# Side-chain edits to a minibinder against a Methylophaga LprI family protein

A lone tryptophan sits among the charged, polar and aromatic side chains of a mostly helical site on the target, a lysozyme inhibitor LprI family protein from Methylophaga. The binder is a 94-residue minibinder that faces this site mainly with its β-strands. All structures and contacts here are modelled, and every statement about binding is a prediction drawn from those models rather than a measurement.

Target sequence: MRKTVLVMMGMGLISSIAHAESETHPCQSASDEKSMYDCLQQELKQAETKLSDVYDRLETRYKEDASELMDNPSQADYLAKAQDAWHQYRQTSCDFETYESRTGTGFGSIYTACLLEKTQQRTNYLQWFVDNP

Starting binder sequence: VDEDEDGYYEDEDGEYEIDYNKEHNFMIFFDEDNEYGIVSIFGYADSLLDKISILFFDKEGELYRSSISEEEYKELDVEELIELLLELFEEAKQ

In silico complex, binder last:
Amino acid sequence: MRKTVLVMMGMGLISSIAHAESETHPCQSASDEKSMYDCLQQELKQAETKLSDVYDRLETRYKEDASELMDNPSQADYLAKAQDAWHQYRQTSCDFETYESRTGTGFGSIYTACLLEKTQQRTNYLQWFVDNP
Amino acid sequence: VDEDEDGYYEDEDGEYEIDYNKEHNFMIFFDEDNEYGIVSIFGYADSLLDKISILFFDKEGELYRSSISEEEYKELDVEELIELLLELFEEAKQ
């Protein structure tokens, strides 16, 4: 049933072909569907907090830059637009990826795992800019 | 208790099973013959917007969306949640 997880688990050292052996999914030890769903929801909340922290650091930096350069629109303005589009992308992309799973008892976990992966990817993407001013 | 302690609930017009976490999520599955025309309802916390996002799937495969604030969600018991969800589904279909 979890063939779509295969595609989303890209922590392999060699390639994505080893994705299933990666421990990027901290909830793999859950004993049943309810426990899996609850665990993934908690992980998503933590990932969203981390994303917010990274985004706020970039926004602050770029607003300070814009004040000095008098840019309009500024890089902070483009960041905000990109974040809004990303948030919508997360939703619509996960709707697409999980569409065929919607009638299964595992849908909640599958959908939450999708949201989690996209959120972590976005955090990593923005973190690069934090690290490379 | 004489009923399922895992949060299983049934009503006279249709049967559903709910997994309910008062803090931030739920999953509801409806029996095939329910009168509401719903297959499933899922709620998940979207803490980026301080809300619970809600997905409804109907028997024709259509996806409907709604939301409630995280604060409102935490004040609901299971019965109140179900009543609100059914109302939100009818509103989303409009």

At the outset, binder strands 2 and 3 lie near the target's Lys34, Tyr37 and Gln41. Strands 4 to 6 cover target Phe107 and Tyr111 and reach Arg90, Asp95 and Arg102, while a binder loop meets target Glu48, Trp86 and His87. Each variant is made from, and compared with, the best design so far, called the working design. Edited residues always belong to the binder.

## Met27Gly

The Met27Gly variant is predicted to bind more weakly than the starting design. On strand 3, methionine rests against the target's Tyr37, which glycine only grazes. Removing the side chain probably sacrifices nonpolar contact, and glycine also tends to destabilize a strand.

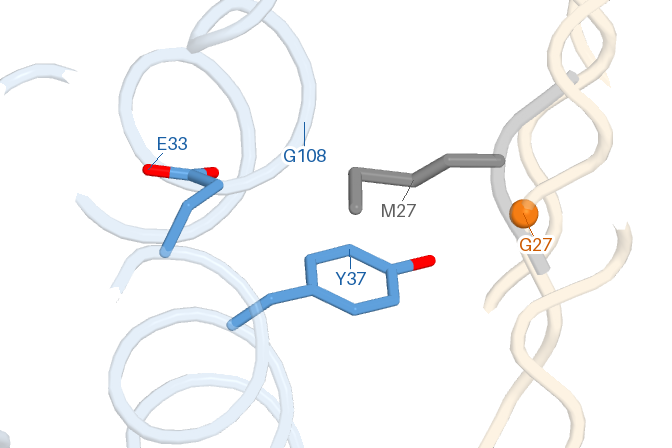
Met27Gly beside target Glu33, Tyr37 and Gly108, with the old side chain gray, the new one orange and target residues blue. Each close-up shows one of several predicted models, with close polar atoms joined by dashes; the discussion ignores those that don't recur across predictions.

## Phe30Pro

Predicted binding is improved by Phe30Pro, which enters the working design. Neither residue at this strand 3 position keeps contact with the target. Nearby, binder Met27 gains contact with target Lys34, and binder Phe29 eases away from target Thr105. Proline may reshape the strand, but the contacts do not establish why that helps.

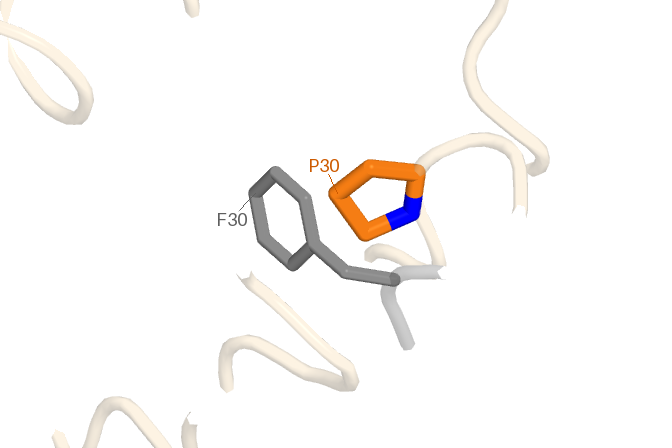
Phe30Pro, with no target residue close enough to be drawn.

## Phe29Ser/Phe57Met/Arg65Val

Phe29Ser/Phe57Met/Arg65Val is strongly disfavored by the calculation, and the variant cannot be placed reliably on the target. In the working design, Phe29 only brushes target Thr105, but Phe57 lies against target Arg102 and Phe107. Arg65 touches target Gln91, forms a salt bridge with Asp95 and hydrogen-bonds to Tyr111. Losing that ring and that charge is a plausible cause, although the edits cannot be separated.

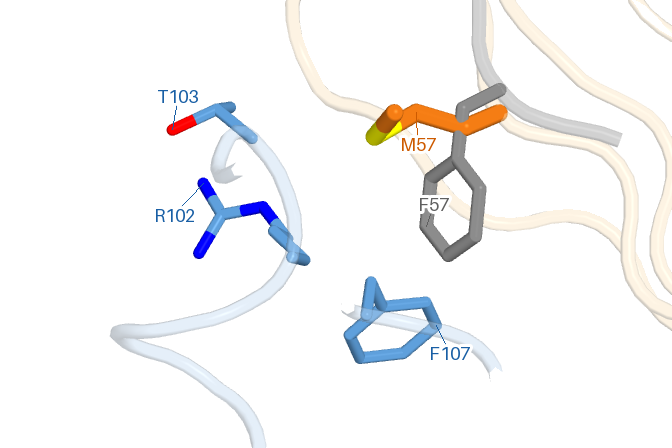
Phe57Met with target Arg102, Thr103 and Phe107.

## Met27Glu

With Met27Glu, predicted binding is reduced. Methionine now spans the target's Glu33, Lys34 and Tyr37, whereas glutamate keeps only Tyr37. Together with the glycine result, this suggests that the position benefits from a long, uncharged side chain.

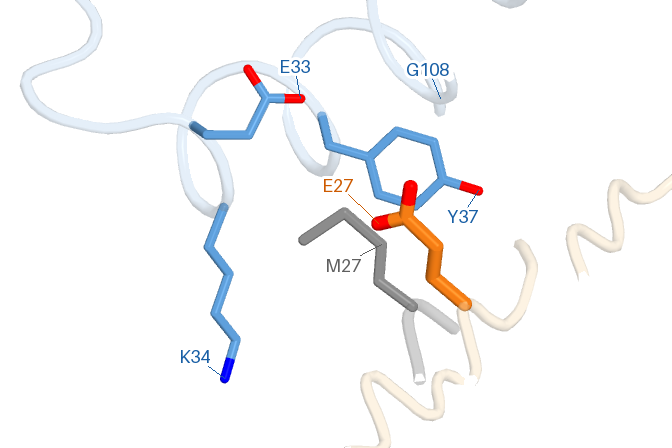
Met27Glu with target Glu33, Lys34, Tyr37 and Gly108.

## Asn25Ile

Asn25Ile leaves predicted binding essentially unchanged and is not kept. The strand 3 asparagine touches target Tyr37 and Gln41 and hydrogen-bonds to Asp38, while isoleucine makes no lasting contact. Binder Asp19 and Met27 also lose contacts, but binder His24 and Phe26 move against target Tyr37, with Phe26 reaching Gly108. This edge of the interface seems able to trade one arrangement for another.

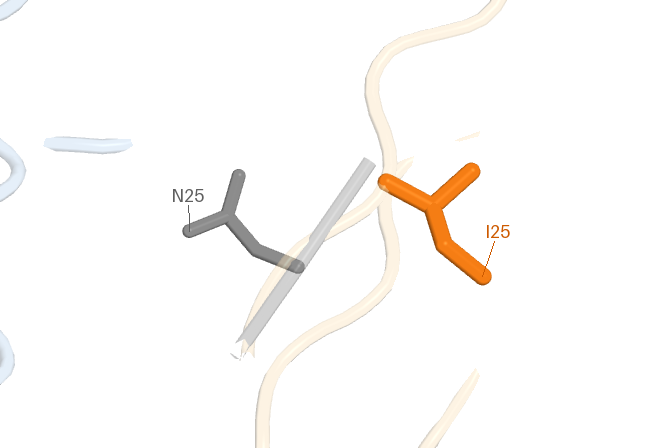
Asn25Ile with the old binder laid onto the new pose and no target residue near enough to be drawn.

## Tyr44Trp

The calculation disfavors Tyr44Trp. On strand 4, tyrosine lies against the target's Tyr111 and Leu115, and tryptophan keeps both while adding Gln41. Binder Phe26 gains a backbone hydrogen bond to target Tyr37, but binder Leu55 loses target Phe107. The larger ring may disturb the neighboring fit by more than its added contact repays.

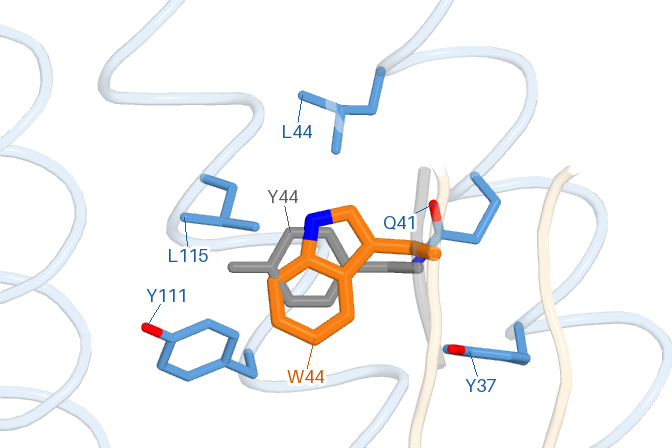
Tyr44Trp with target Tyr37, Gln41, Leu44, Tyr111 and Leu115.

## Leu55Lys

Leu55Lys is predicted to bind much more weakly. The strand 5 leucine contacts both target Phe107 and Tyr111. Lysine loses Phe107, though it stays against Tyr111, hydrogen-bonds to it and forms a salt bridge with target Asp95. Elsewhere, binder Tyr44 gains a hydrogen bond to target Gln91, while binder Asn25, Met27 and Arg65 lose contacts. The new polar bonds probably cannot repay the cost of taking a charge out of water and placing it among aromatic rings.

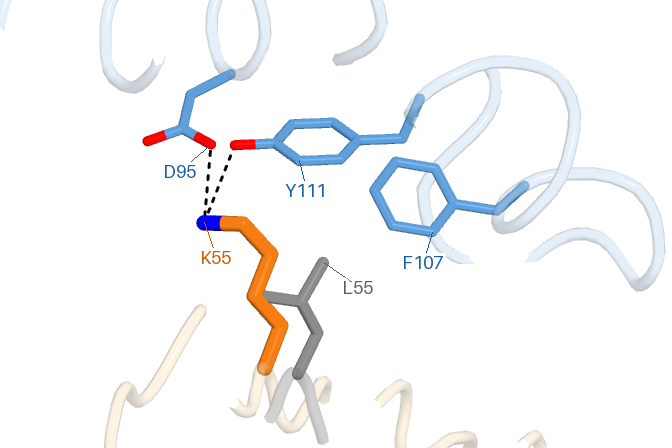
Leu55Lys with target Asp95, Phe107 and Tyr111.

## Phe29Leu/Phe42His/Leu63Asn

Predicted binding falls sharply with Phe29Leu/Phe42His/Leu63Asn, and the model finds no dependable arrangement for the complex. Beforehand, Phe29 and Leu63 only skim target Thr105 and Arg102, respectively, whereas Phe42 sits against target Phe107 and Gly108. A polar histidine on that nonpolar surface is the likeliest problem, but no variant tests it alone.

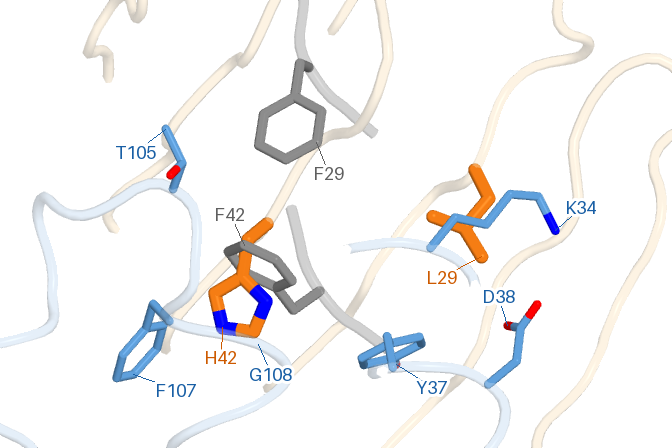
Phe42His and Phe29Leu with target Lys34, Tyr37, Asp38, Thr105, Phe107 and Gly108.

## Val39Tyr/Asp50Asn/Ser53Glu

The Val39Tyr/Asp50Asn/Ser53Glu variant is predicted to bind more tightly and becomes the working design. Valine on strand 4 has no lasting target contact, but the longer tyrosine lies against the target's loop residue Thr103 and hydrogen-bonds to its backbone. Positions 50 and 53, on strand 5, make no persistent contact before or after. The tyrosine offers the most visible explanation, yet the gain can be assigned only to the group.

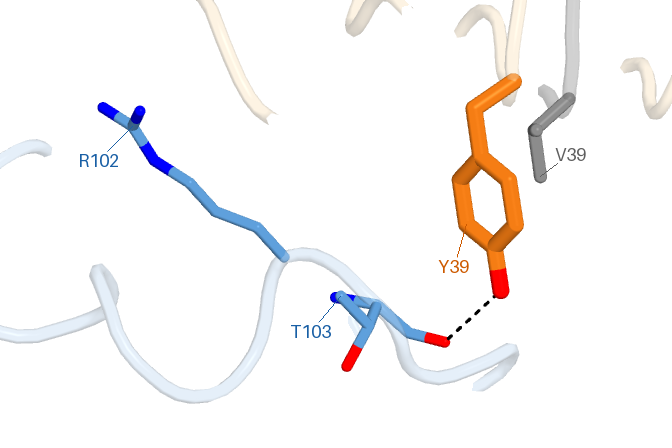
Val39Tyr with target Arg102 and Thr103.

## Met27Glu in the updated working design

Met27Glu is again disfavored by the calculation. Glutamate retains target Tyr37 but gives up methionine's close fit against Glu33 and Lys34, and its charge now lies near that of Glu33. Binder Asp19 likewise approaches target Asp38. Repulsion may add to the cost of the lost nonpolar contact.

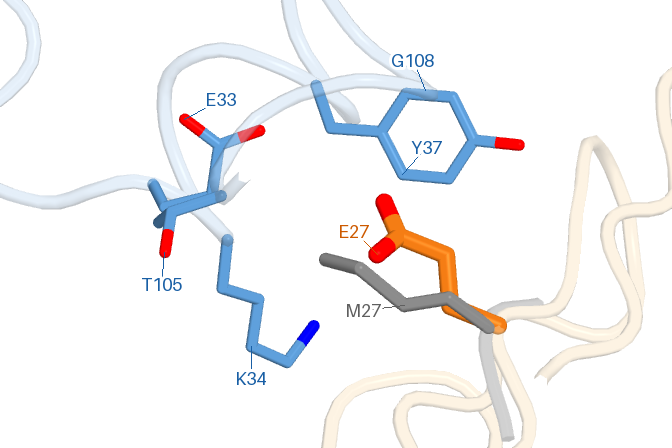
Met27Glu with target Glu33, Lys34, Tyr37, Thr105 and Gly108.

## Asp46Glu

Asp46Glu greatly reduces predicted binding. On strand 4, aspartate forms a salt bridge with target Arg90 and a hydrogen bond with His87, despite lying near the like-charged Glu48. Glutamate keeps the bridge and the unfavorable neighbor but loses the His87 bond. Binder Asn25 also loses its bond to target Asp38, and binder Met27 leaves target Glu33. The additional methylene apparently carries the carboxylate too far to serve both partners.

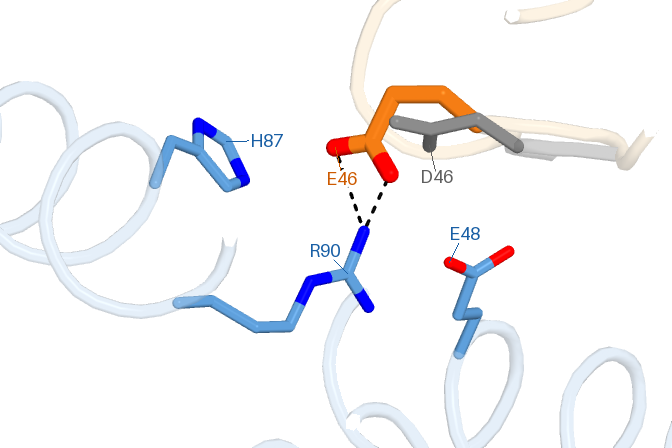
Asp46Glu with target Glu48, His87 and Arg90.

## Leu48Trp

A variant carrying Leu48Trp is predicted to bind more weakly. The binder's loop leucine nestles among target Glu48, Leu51, Trp86 and His87. Tryptophan keeps only His87 of these, turning toward target Tyr55 and Gln83 and hydrogen-bonding to Asp84. The indole is probably too bulky for the recess that leucine fills, and its new contacts appear not to compensate.

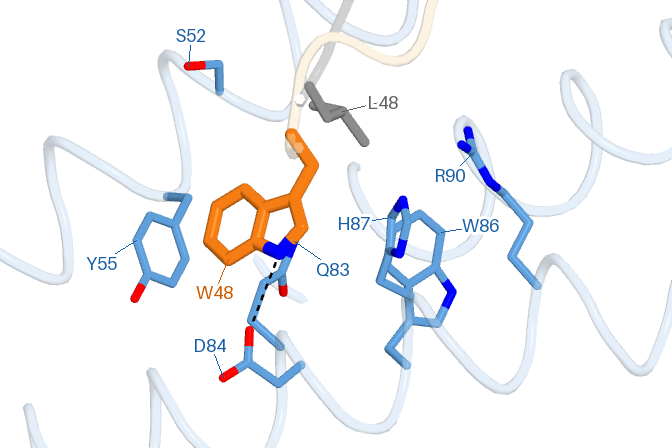
Leu48Trp with target Ser52, Tyr55, Gln83, Asp84, Trp86, His87 and Arg90.

## Asp19Ser/Asp46Glu/Leu63Val

For Asp19Ser/Asp46Glu/Leu63Val, predicted binding is greatly reduced. Position 19 loses target Lys34, position 46 loses both His87 and Arg90, and valine at 63 only grazes Arg102, against which leucine rested. Asp46Glu is very costly alone and could account for the result, leaving the effects of the other edits unresolved.

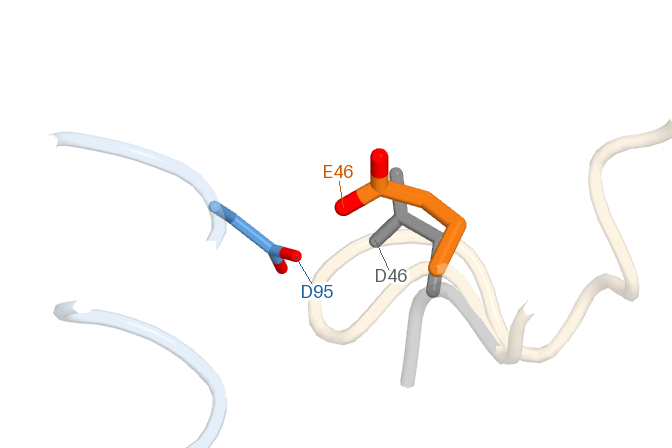
Asp46Glu with target Asp95, the old binder laid onto the new pose.

## His24Leu

His24Leu makes no clear difference to predicted binding, so the working design stays as it is. Histidine on strand 3 touches target Gln41, whereas leucine merely brushes Lys45. The histidine contact therefore appears dispensable.

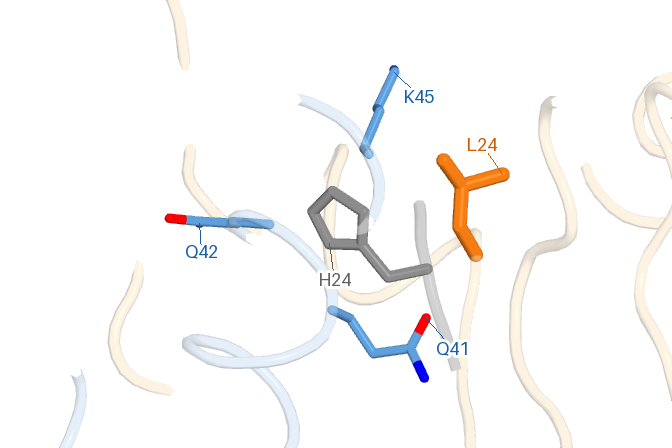
His24Leu with target Gln41, Gln42 and Lys45.

## His24Gly

His24Gly is favored by the calculation and is carried forward. Glycine gives up the contact with target Gln41, to which binder Asn21 now hydrogen-bonds. Binder Phe42 gains target Tyr111, and binder Asp46 settles against target His87. Binder Asp4 moves away from the like-charged target Asp38, although binder Asp19 and Asn25 lose their close fit against target Lys34 and Tyr37. Since leucine brings no such benefit, glycine's small size or backbone freedom may let the binder seat better.

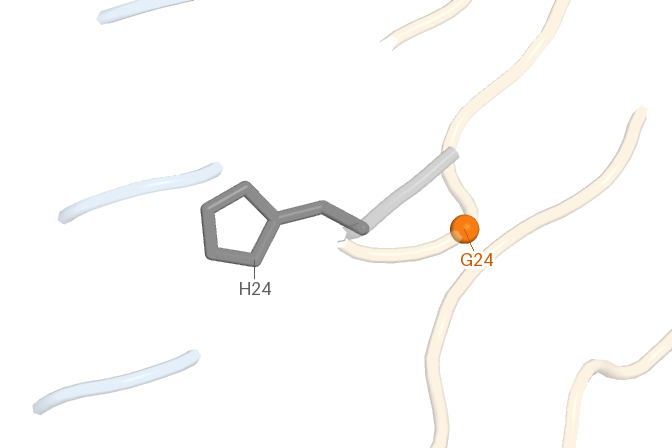
His24Gly with the old binder laid onto the new pose and no target residue within drawing range.

## Tyr44Arg

The Tyr44Arg variant is predicted to bind far more weakly. Arginine keeps target Leu115 and forms a salt bridge with Glu48, but it loses Tyr111 and brings its charge close to Arg90. The recently gained contacts of binder Asn21, Phe42 and Asp46 also disappear. Taken with the tryptophan result, this suggests a need for an uncharged ring of about tyrosine's size.

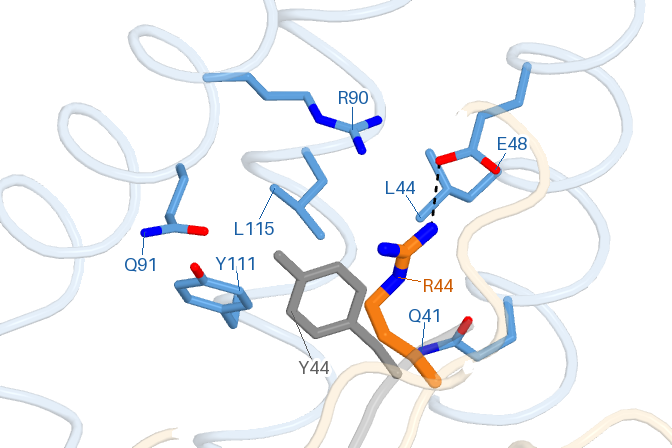
Tyr44Arg with target Gln41, Leu44, Glu48, Arg90, Gln91, Tyr111 and Leu115.

## Glu53Ser

Predicted binding is reduced by Glu53Ser, which restores the starting residue. Glutamate only skims target Gln91, and serine has no lasting contact. Target His87 meanwhile lies against binder Leu48 instead of Asp46. This reversal isolates one of the earlier grouped edits and shows that Glu53 contributes in the present design, though its sparse contacts do not explain how.

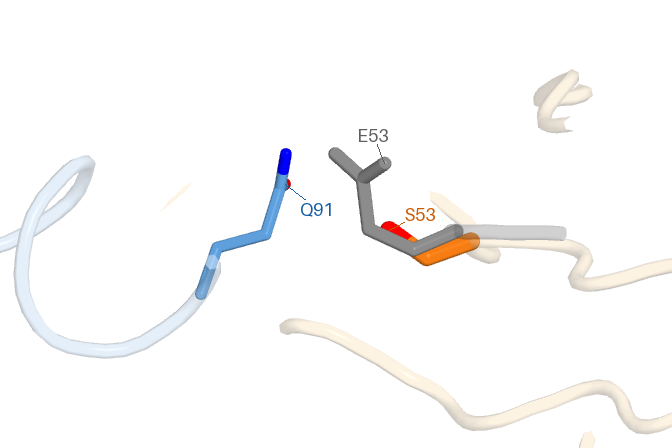
Glu53Ser with target Gln91.

## Tyr44Asp/Phe57Asp/Arg65Ser

The calculation heavily disfavors Tyr44Asp/Phe57Asp/Arg65Ser and yields no trustworthy placement. The edits remove the rings that meet target Tyr111, Leu115, Arg102 and Phe107, along with the arginine that bonds to Asp95 and Tyr111. Carboxylates are likely to suit this largely nonpolar surface poorly, but each edit's share is unknown.

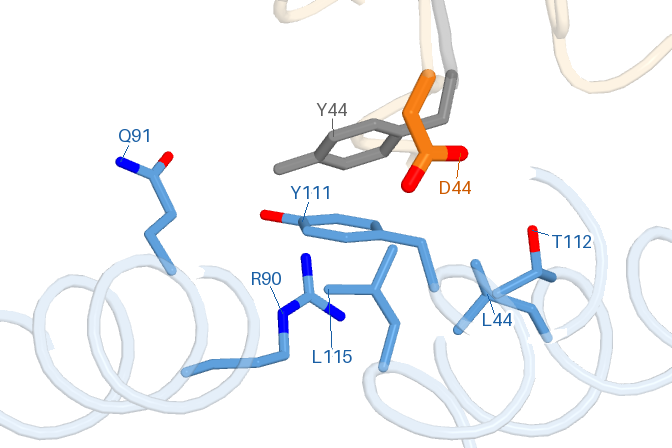
Tyr44Asp with target Leu44, Arg90, Gln91, Tyr111, Thr112 and Leu115, the variant laid onto the earlier design's pose.

## Asp46Asn

With Asp46Asn, the binder is predicted to bind more weakly. Asparagine avoids the repulsion from target Glu48, but it trades the Arg90 salt bridge for a hydrogen bond and loses His87. Binder Met27, Leu48 and Leu55 gain contacts as Asn21 and Phe42 lose others. Glutamate preserves the charge and asparagine the length, yet both fare worse, so the position appears to need the two properties together.

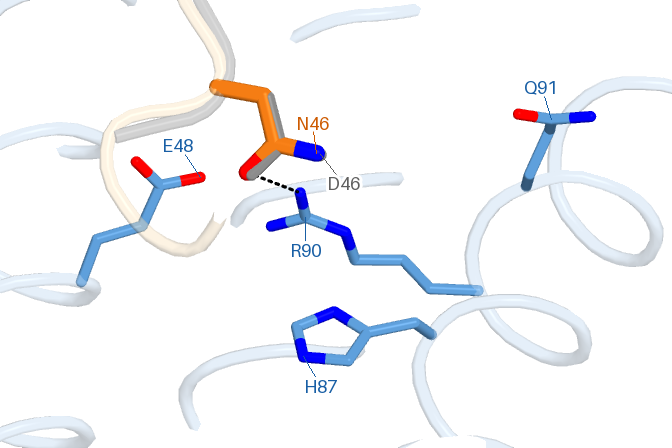
Asp46Asn with target Glu48, His87, Arg90 and Gln91.

## What the predictions favor against this target

The best design carries His24Gly/Phe30Pro/Val39Tyr/Asp50Asn/Ser53Glu. Its interface is modelled with confidence, and it is predicted to bind far more tightly than the starting design.

Final binder sequence: VDEDEDGYYEDEDGEYEIDYNKEGNFMIFPDEDNEYGIYSIFGYADSLLNKIEILFFDKEGELYRSSISEEEYKELDVEELIELLLELFEEAKQ

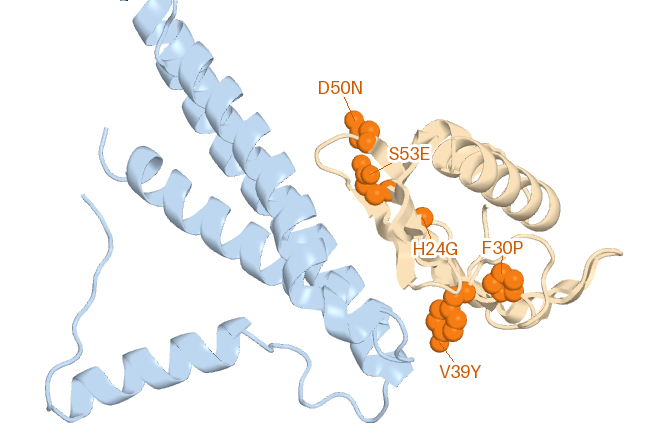
The whole final complex, with the target pale blue, the binder pale orange and side chains that differ from the start as orange spheres.

The predictions favor nonpolar cover for the target's Phe107, Tyr111 and Leu115. Binder position 44 does best with tyrosine and position 55 with leucine, while position 27, which finally rests on target Phe107, prefers methionine to glycine or glutamate. Binder Phe42 and Phe57 complete this cover, although they are tested only in combined edits.

Beside that patch, the calculation favors a short carboxylate at binder position 46 to engage target His87 and Arg90, and a compact leucine at position 48 against target Leu51 and Trp86. Binder Arg65 pairs with target Asp95, and binder Tyr39 reaches the backbone of target Thr103, though neither effect is isolated. Gly24, Pro30 and Glu53 help with little or no direct contact, probably by influencing how the binder sits.

The predictions argue against charges at binder positions 27, 44 and 55, tryptophan at 44 or 48, and any lengthening or neutralizing of Asp46. In these models, a new salt bridge does not make up for disturbing the nonpolar center of the interface.